How can a small helical protein grip a surface that mixes greasy side chains with polar groups? The site on hydrogenase assembly protein HypC presents leucines, isoleucines and alanines beside a histidine and exposed backbone, so a binder must cover nonpolar surface without stranding groups that need hydrogen bonds. Every structure and outcome here is computed, and nothing is measured.

The target sequence: MCLAIPGVVESVSGDRAVIDITGIRREVSIALVDQVNVGDYLLVHAGCAIAIIDKQEAMETLELLNQLAGNIHA

The starting minibinder, 79 residues long: NIEEFKRDLEEELRMFRSIVSLLLERGLRDLALEFARKNIDEYSILAEKLEGVSEEKRELVIEYRGFFEEVLREIEASQ

Structure prediction before any mutation:
């Protein structure tokens, strides 16, 4: 899937963060985004966080992905 | 590094084209449009954030956004 799946920040260290994407942990660069905190949702492309989104925005993205998964995998 | 970044963009574009093709085969044009527009918006955000950070990466993002825009035009023309 080329659509960025929101990941939840589990830890922050310098310009890197570990995020959880549906149970899979991944380290990404947060150098391009200010004030990343544990619990934030991040959109990522090419290993770079591009935005902090709130929970509502994350749910909208996940709803789109659910529609894709339901229509593709069903 | 820049070569790895470009490979990531190429993979994203390839996956994007495959997903759009499948969605159109299934008659899911509205989902294909929404998917394409969202990816283009996100690439625009990434390009903006790379300004003054890495012009080489920014130029690649803009180039690959253009390929996504071509696909969007194809979806729009499909119906």
């Amino acid at each position: 899937m080329c659509l960025a799946i929101p990941g939840v920040v589990e830890s922050v260290s310098g310009d890197r963060a570990v995020i959880d994407i549906t149970g899979i942990r991944r380290e990404v660069s947060i150098a391009l985004v200010d004030q990343v905190n544990v619990g934030d949702y991040l959109l990522v492309h090419a290993g770079c966080a591009i935005a902090i989104i709130d929970k509502q925005e994350a749910m909208e993205t996940l709803e789109l992905l659910n529609q894709l998964a339901g229509n593709i995998h069903a | 590094n820049i070569e790895e970044f470009k490979r990531d963009l190429e993979e994203e574009l390839r996956m994007f084209r495959s997903i759009v093709s499948l969605l159109l085969e299934r008659g899911l044009r509205d989902l294909a449009l929404e998917f394409a527009r969202k990816n283009i918006d996100e690439y625009s955000i990434l390009a903006e954030k790379l300004e003054g950070v890495s012009e080489e990466k920014r130029e690649l993002v803009i180039e690959y956004r253009g390929f996504f825009e071509e696909v969007l035009r194809e979806i729009e023309a499909s119906q």

The binder's first helix reaches from target Ala46 to Ile72, while its second crosses target Leu3, His45, Ile50 and Leu32. This starting design is the best design so far until a variant outranks it.

Binder Glu42, in the second helix, hydrogen-bonds to target His45 and rests against both it and Ile50. Does p.Glu42His bind better or worse? Neither; predicted binding is about the same, and the mutation is not kept. Histidine preserves those contacts and adds target Leu43, while binder Phe68 meets target Leu3. The hydrogen bond may matter more than the negative charge.

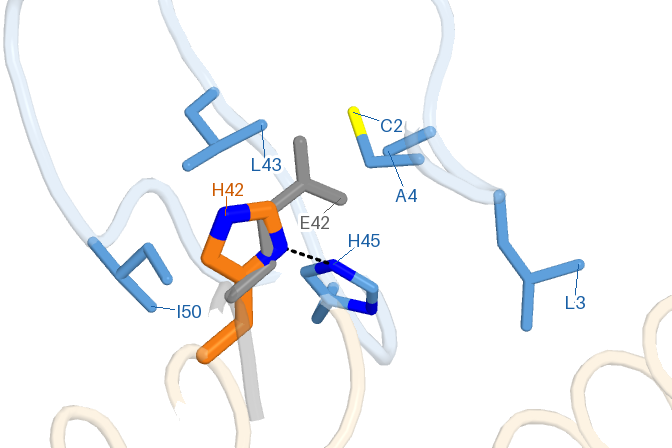
The p.Glu42His site, with the old side chain gray, the new one orange, and target residues including Leu43, His45 and Ile50 blue. Throughout, dashed lines are the polar contacts of just the one model drawn; only those that persist from model to model count as bonds in the text.

Further along that helix, binder Lys49 lies against target Leu32 and Ile50 and hydrogen-bonds to the Leu32 backbone. Would p.Lys49Phe bind more weakly or more strongly? More weakly, the prediction says, so lysine stays. The variant has no reliable placement on the target. A rigid ring probably cannot imitate a flexible chain with a polar tip.

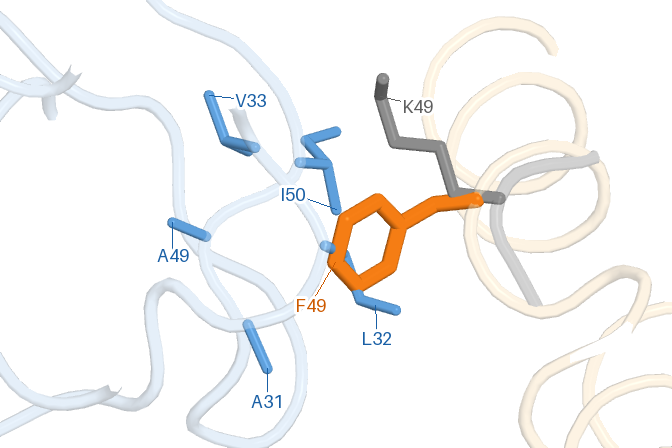
The p.Lys49Phe variant laid onto the earlier pose, near target Leu32 and Ile50.

Binder Lys38, also in the second helix, only grazes target Thr61. Is p.Lys38Met beneficial, detrimental or neutral? Detrimental, as modelled, and it is set aside. No dependable bound arrangement emerges, and so faint an original contact does not explain why.

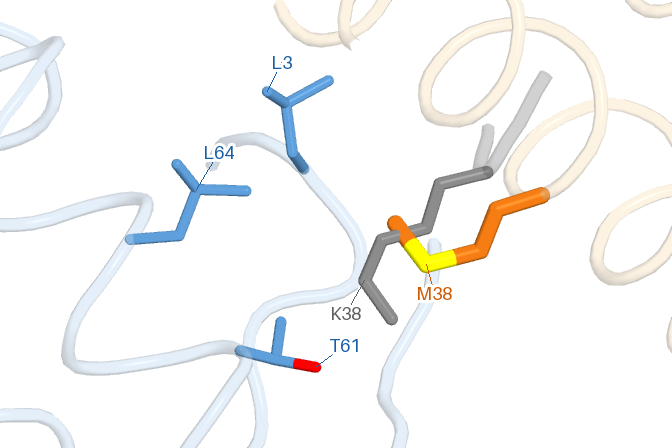
The p.Lys38Met site with target Leu3, Thr61 and Leu64.

In the first helix, binder Phe16 makes no lasting contact with the target. Does p.Phe16Leu improve binding or reduce it? Neither, in the prediction, and phenylalanine remains. Leucine also stays out of steady contact, although binder Leu46 now touches target His45. A different hydrophobic residue seems able to do the job at this position.

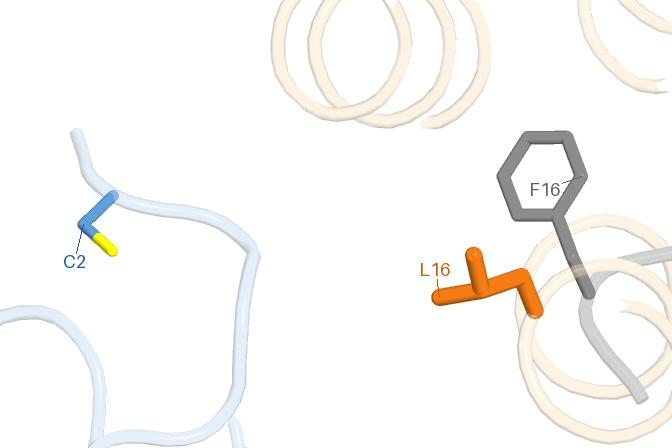
The p.Phe16Leu site with target Cys2.

Binder Leu46, in the second helix, sits against target Ile50. Would p.Leu46Ser be weaker or stronger than the best design so far? Weaker, by computation, so it is discarded. The binder can no longer be placed with confidence. Small, polar serine is probably a poor cover for the nonpolar isoleucine.

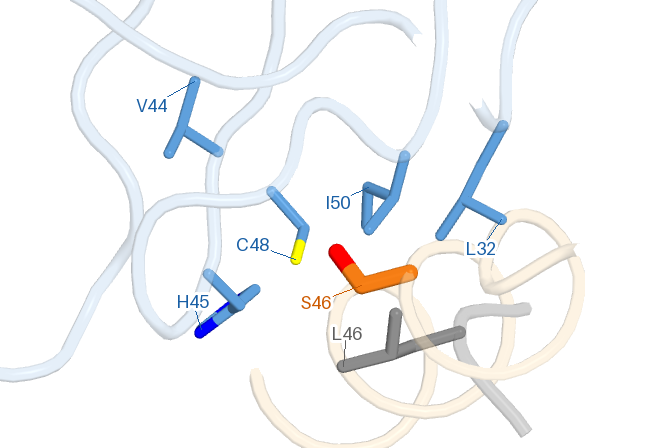
The p.Leu46Ser variant laid onto the earlier pose, near target Leu32, His45, Cys48 and Ile50.

Near the start of the first helix, binder Phe5 leans on target Ala46. Is p.Phe5Tyr helpful, harmful or neutral? It is predicted to be harmful and is not adopted. The bound structure becomes uncertain. Tyrosine adds only a hydroxyl, which might crowd its neighbours or lose contact with water without finding a new partner.

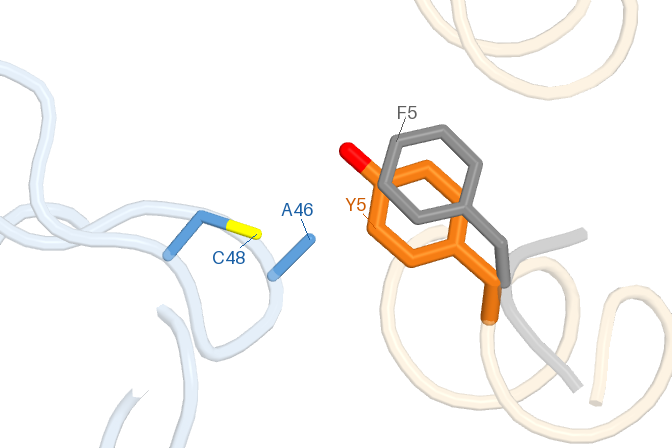
The p.Phe5Tyr site with target Ala46 and Cys48.

Return to binder Phe16, which has no steady partner on the target. Does p.Phe16Glu bind better or worse? Worse; predicted binding drops, and the mutation is left behind. No convincing complex forms in the model. Since leucine is tolerated, this position may support the binder's own hydrophobic packing, where burying a charge would be costly.

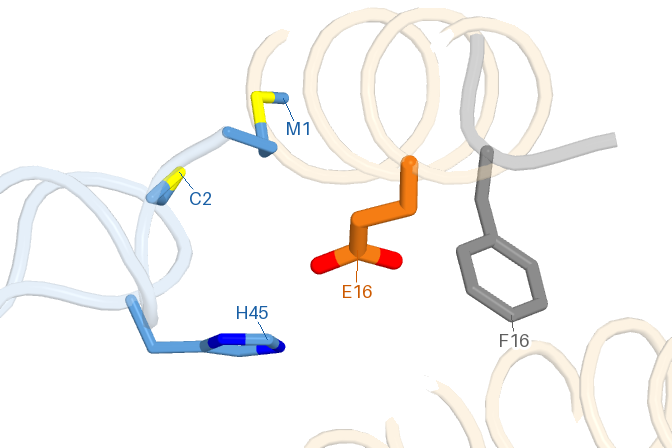
The p.Phe16Glu site with target Met1, Cys2 and His45.

Binder Leu46 still rests on target Ile50. Would p.Leu46Phe bind more weakly or more strongly? Much more strongly, by prediction, and this variant becomes the best design so far. The ring touches target Leu32, His45, Ala46 and Cys48 as well as Ile50. Elsewhere, binder Ile19 gains target Leu68, and binder Glu42 lets go of Ile50. The broad aromatic face likely fills a mostly nonpolar patch that leucine only partly covers.

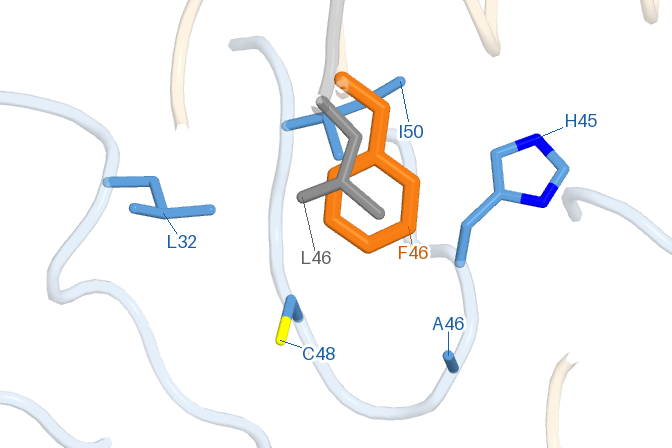
The p.Leu46Phe site with target Leu32, His45, Ala46, Cys48 and Ile50.

With Phe46 carried forward, binder Leu31, early in the second helix, contacts Leu64 and Leu68 on a target helix. Is p.Leu31Lys beneficial, detrimental or neutral? Neutral, as computed, so leucine stays. Lysine makes no steady target contact, and binder Lys38 loses a hydrogen bond that it has been making to target Thr61. These particular contacts appear to contribute little.

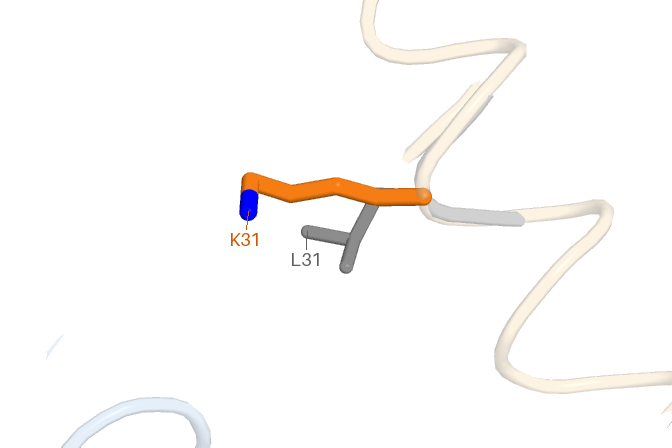
The p.Leu31Lys site, with the old binder laid onto the new pose and no target residue close enough to draw.

Binder Glu42 now touches target Leu43 and hydrogen-bonds to His45. Does p.Glu42Asp bind better or worse than the best design so far? Neither; the two are predicted to be about level, and glutamate remains. Aspartate keeps both contacts and also nestles against His45, suggesting that the shorter acid reaches far enough. Binder Ile19, Leu31 and Lys38 lose their links to target Leu68, Leu64 and Thr61, respectively, without evident cost.

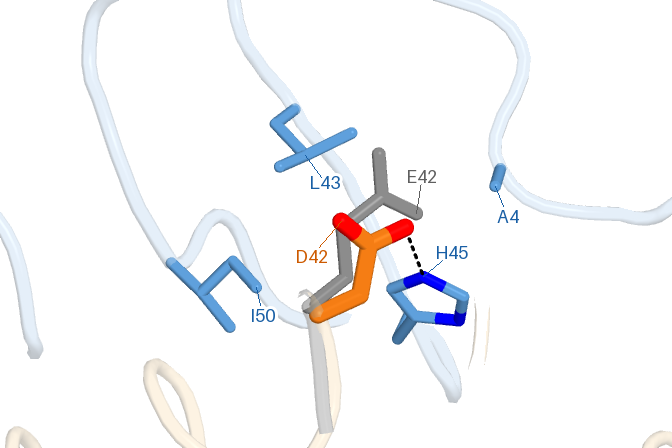
The p.Glu42Asp site with target Ala4, Leu43, His45 and Ile50.

Late in the first helix, binder Leu23 meets target Leu68. Would p.Leu23Phe be weaker or stronger? Probably neither; modelled binding is roughly equal, and the mutation is not retained. The ring reaches target Leu64 as well as Leu68, and binder Leu22 picks up Leu68 too. Adding contacts along this target helix seems to matter as little as losing a few.

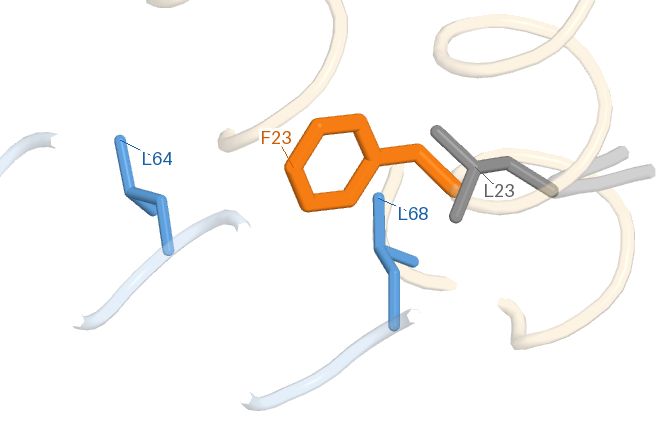
The p.Leu23Phe site with target Leu64 and Leu68.

Binder Phe46 spans target Leu32, His45, Ala46, Cys48 and Ile50. Would you call p.Phe46Pro beneficial, detrimental or neutral? Severely detrimental, in the prediction, so the ring stays. The variant finds no trustworthy docking position. Proline removes the aromatic surface and lacks the backbone hydrogen that a helix uses for bonding, so it may damage both the contact and its support.

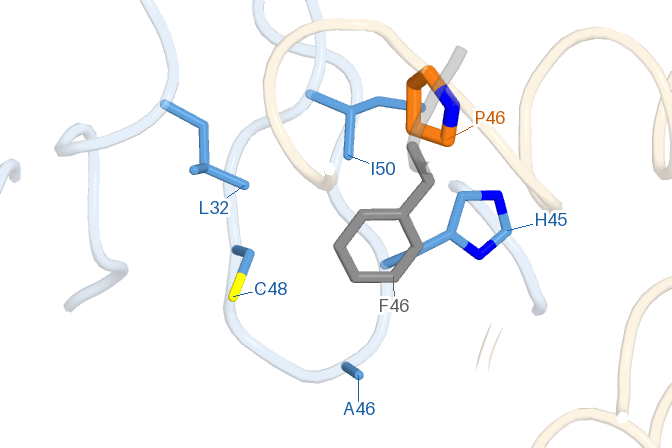
The p.Phe46Pro variant laid onto the earlier pose, near target Leu32, His45, Ala46, Cys48 and Ile50.

Binder Phe5 continues to lean on target Ala46. Does p.Phe5Met bind better or worse? Neither; computed binding hardly moves, and phenylalanine is kept. Methionine merely brushes Ala46, so close packing here looks dispensable. The trouble with tyrosine may lie in its hydroxyl, although that mutation is made in a design lacking Phe46, which blurs the comparison.

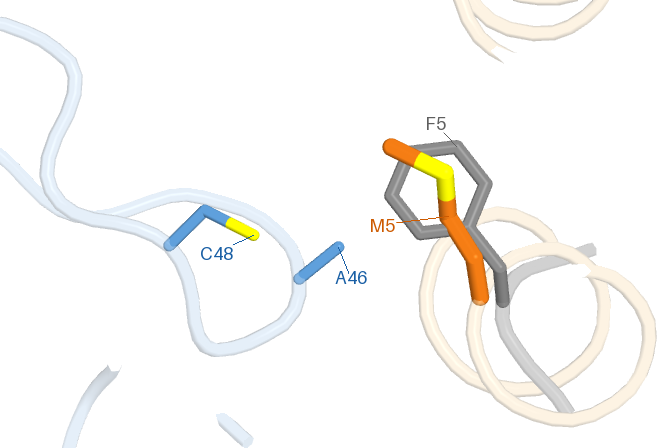
The p.Phe5Met site with target Ala46 and Cys48.

Binder Met15, midway along the first helix, lies against target Cys2 and Leu3. Would p.Met15Ser weaken binding or strengthen it? Probably neither; the prediction is roughly equal, and methionine stays. Serine has no consistent contact with the target, which suggests that the rest of the interface can manage without this bit of hydrophobic cover.

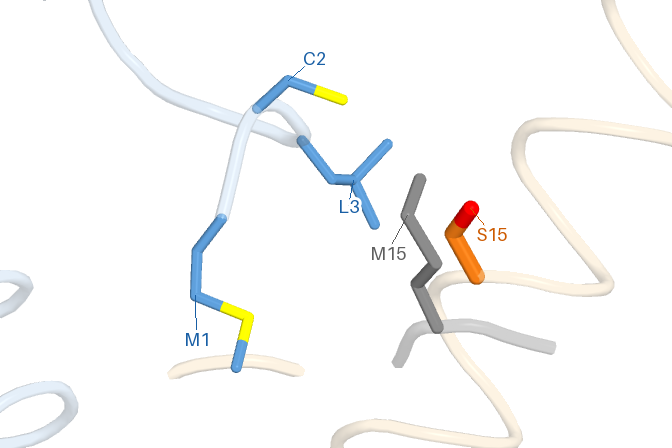
The p.Met15Ser site with target Met1, Cys2 and Leu3.

Consider binder Phe46 again, amid target Leu32, His45, Ala46, Cys48 and Ile50. Is p.Phe46Val helpful, harmful or neutral? Very harmful, as modelled, and it is rejected. The bound arrangement is too uncertain to read. Hydrophobicity alone seems insufficient: valine is probably too short to span the patch, and its branching near the backbone is less suited to a helix.

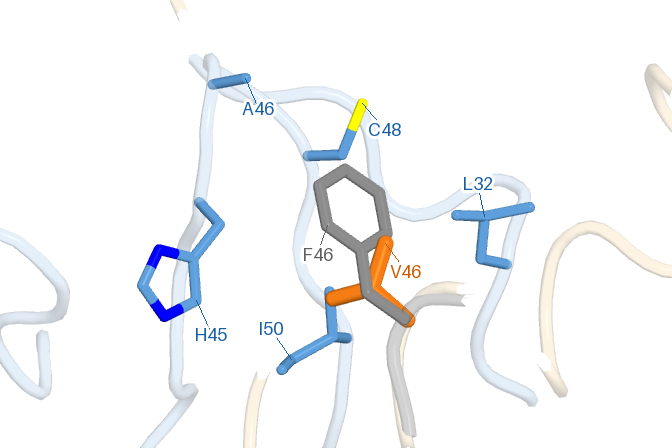
The p.Phe46Val variant laid onto the earlier pose, near target Leu32, His45, Ala46, Cys48 and Ile50.

Binder Asn39, in the second helix, makes only glancing contact with target Leu3 and His45. Does p.Asn39Met bind better or worse? Far better; predicted binding improves greatly, making this the best design so far. Methionine settles against both residues, while binder Ile19 loses target Leu68. A longer, flexible, nonpolar chain likely fits against the leucine and the histidine ring better than a short polar amide does.

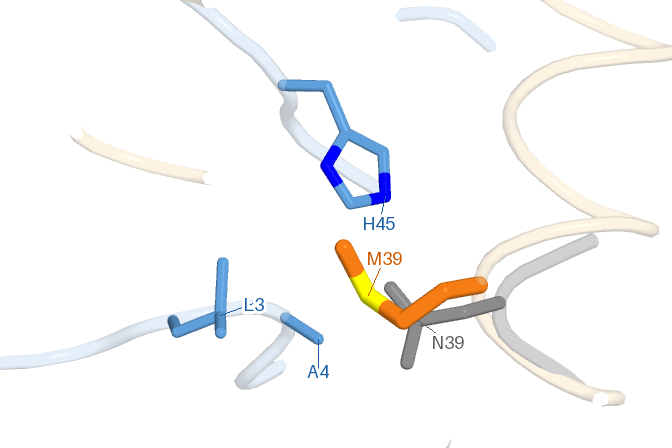
The p.Asn39Met site with target Leu3, Ala4 and His45.

With Met39 and Phe46 both in place, binder Glu42 still touches target Leu43 and hydrogen-bonds to His45. Would p.Glu42Asp be weaker or stronger in this setting? Probably neither; expected binding is about equal, and glutamate is retained. Aspartate again holds both contacts and adds packing against His45, which may explain the tie. Binder Arg26 gains a hydrogen bond to the backbone of target Ala74, while binder Phe5 and Leu9 leave target Ala46.

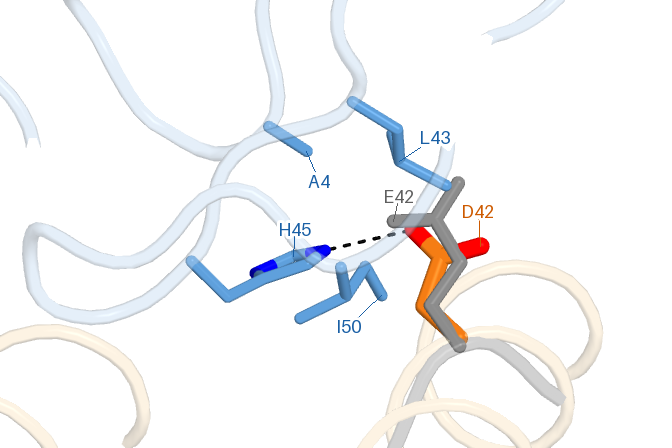
The p.Glu42Asp mutation beside target Ala4, Leu43, His45 and Ile50.

Binder Arg29, at the start of the second helix, has no regular contact with the target. Is p.Arg29Leu beneficial, detrimental or neutral? Neutral, by prediction, and it is not carried forward. Leucine likewise fails to engage the target, probably the reason so large a chemical change has so little effect. Binder Arg26 again bonds to the backbone of target Ala74 with no apparent benefit.

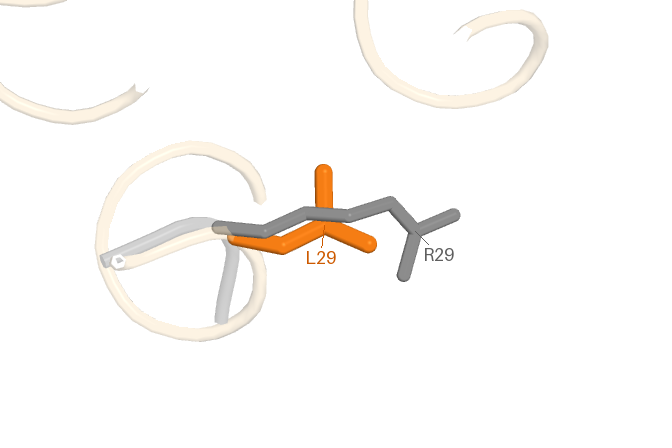
The p.Arg29Leu site, with no target residue close enough to draw.

The best design overall combines p.Leu46Phe and p.Asn39Met. It is predicted to bind far better than the starting design, and its interface is modelled with confidence.

Its sequence: NIEEFKRDLEEELRMFRSIVSLLLERGLRDLALEFARKMIDEYSIFAEKLEGVSEEKRELVIEYRGFFEEVLREIEASQ

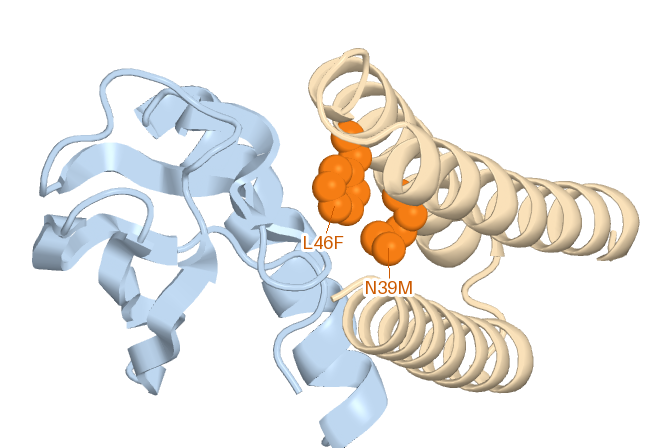
The whole final complex, with the target pale blue, the binder pale orange, and the side chains changed by p.Asn39Met and p.Leu46Phe as orange spheres.

What, then, does HypC want from a binder? The predictions favor fuller nonpolar packing around target His45, supplied by the binder's second helix. At binder position 46 they favor a broad aromatic side chain reaching target Leu32, His45, Ala46, Cys48 and Ile50; leucine, valine, serine and proline all fall short of phenylalanine. At position 39 they favor a long, flexible hydrophobe against target Leu3 and His45.

Polar contacts accompany this packing. Binder Glu12, which is never varied, hydrogen-bonds to target His45 and the Ala46 backbone. Binder position 42 accepts glutamate, aspartate or histidine, each of which keeps a hydrogen bond to His45. Binder positions 15, 23, 29 and 31 tolerate the mutations tried, so gaining or losing a contact does not by itself signal a change in predicted affinity.

The predictions disfavor shrinking Phe46, putting an acid at binder position 16 and, at least in the starting design, introducing tyrosine at 5, methionine at 38 or phenylalanine at 49. Added hydrophobic surface appears to pay where it fits closely around target His45, and it brings no predicted gain at the other positions tried.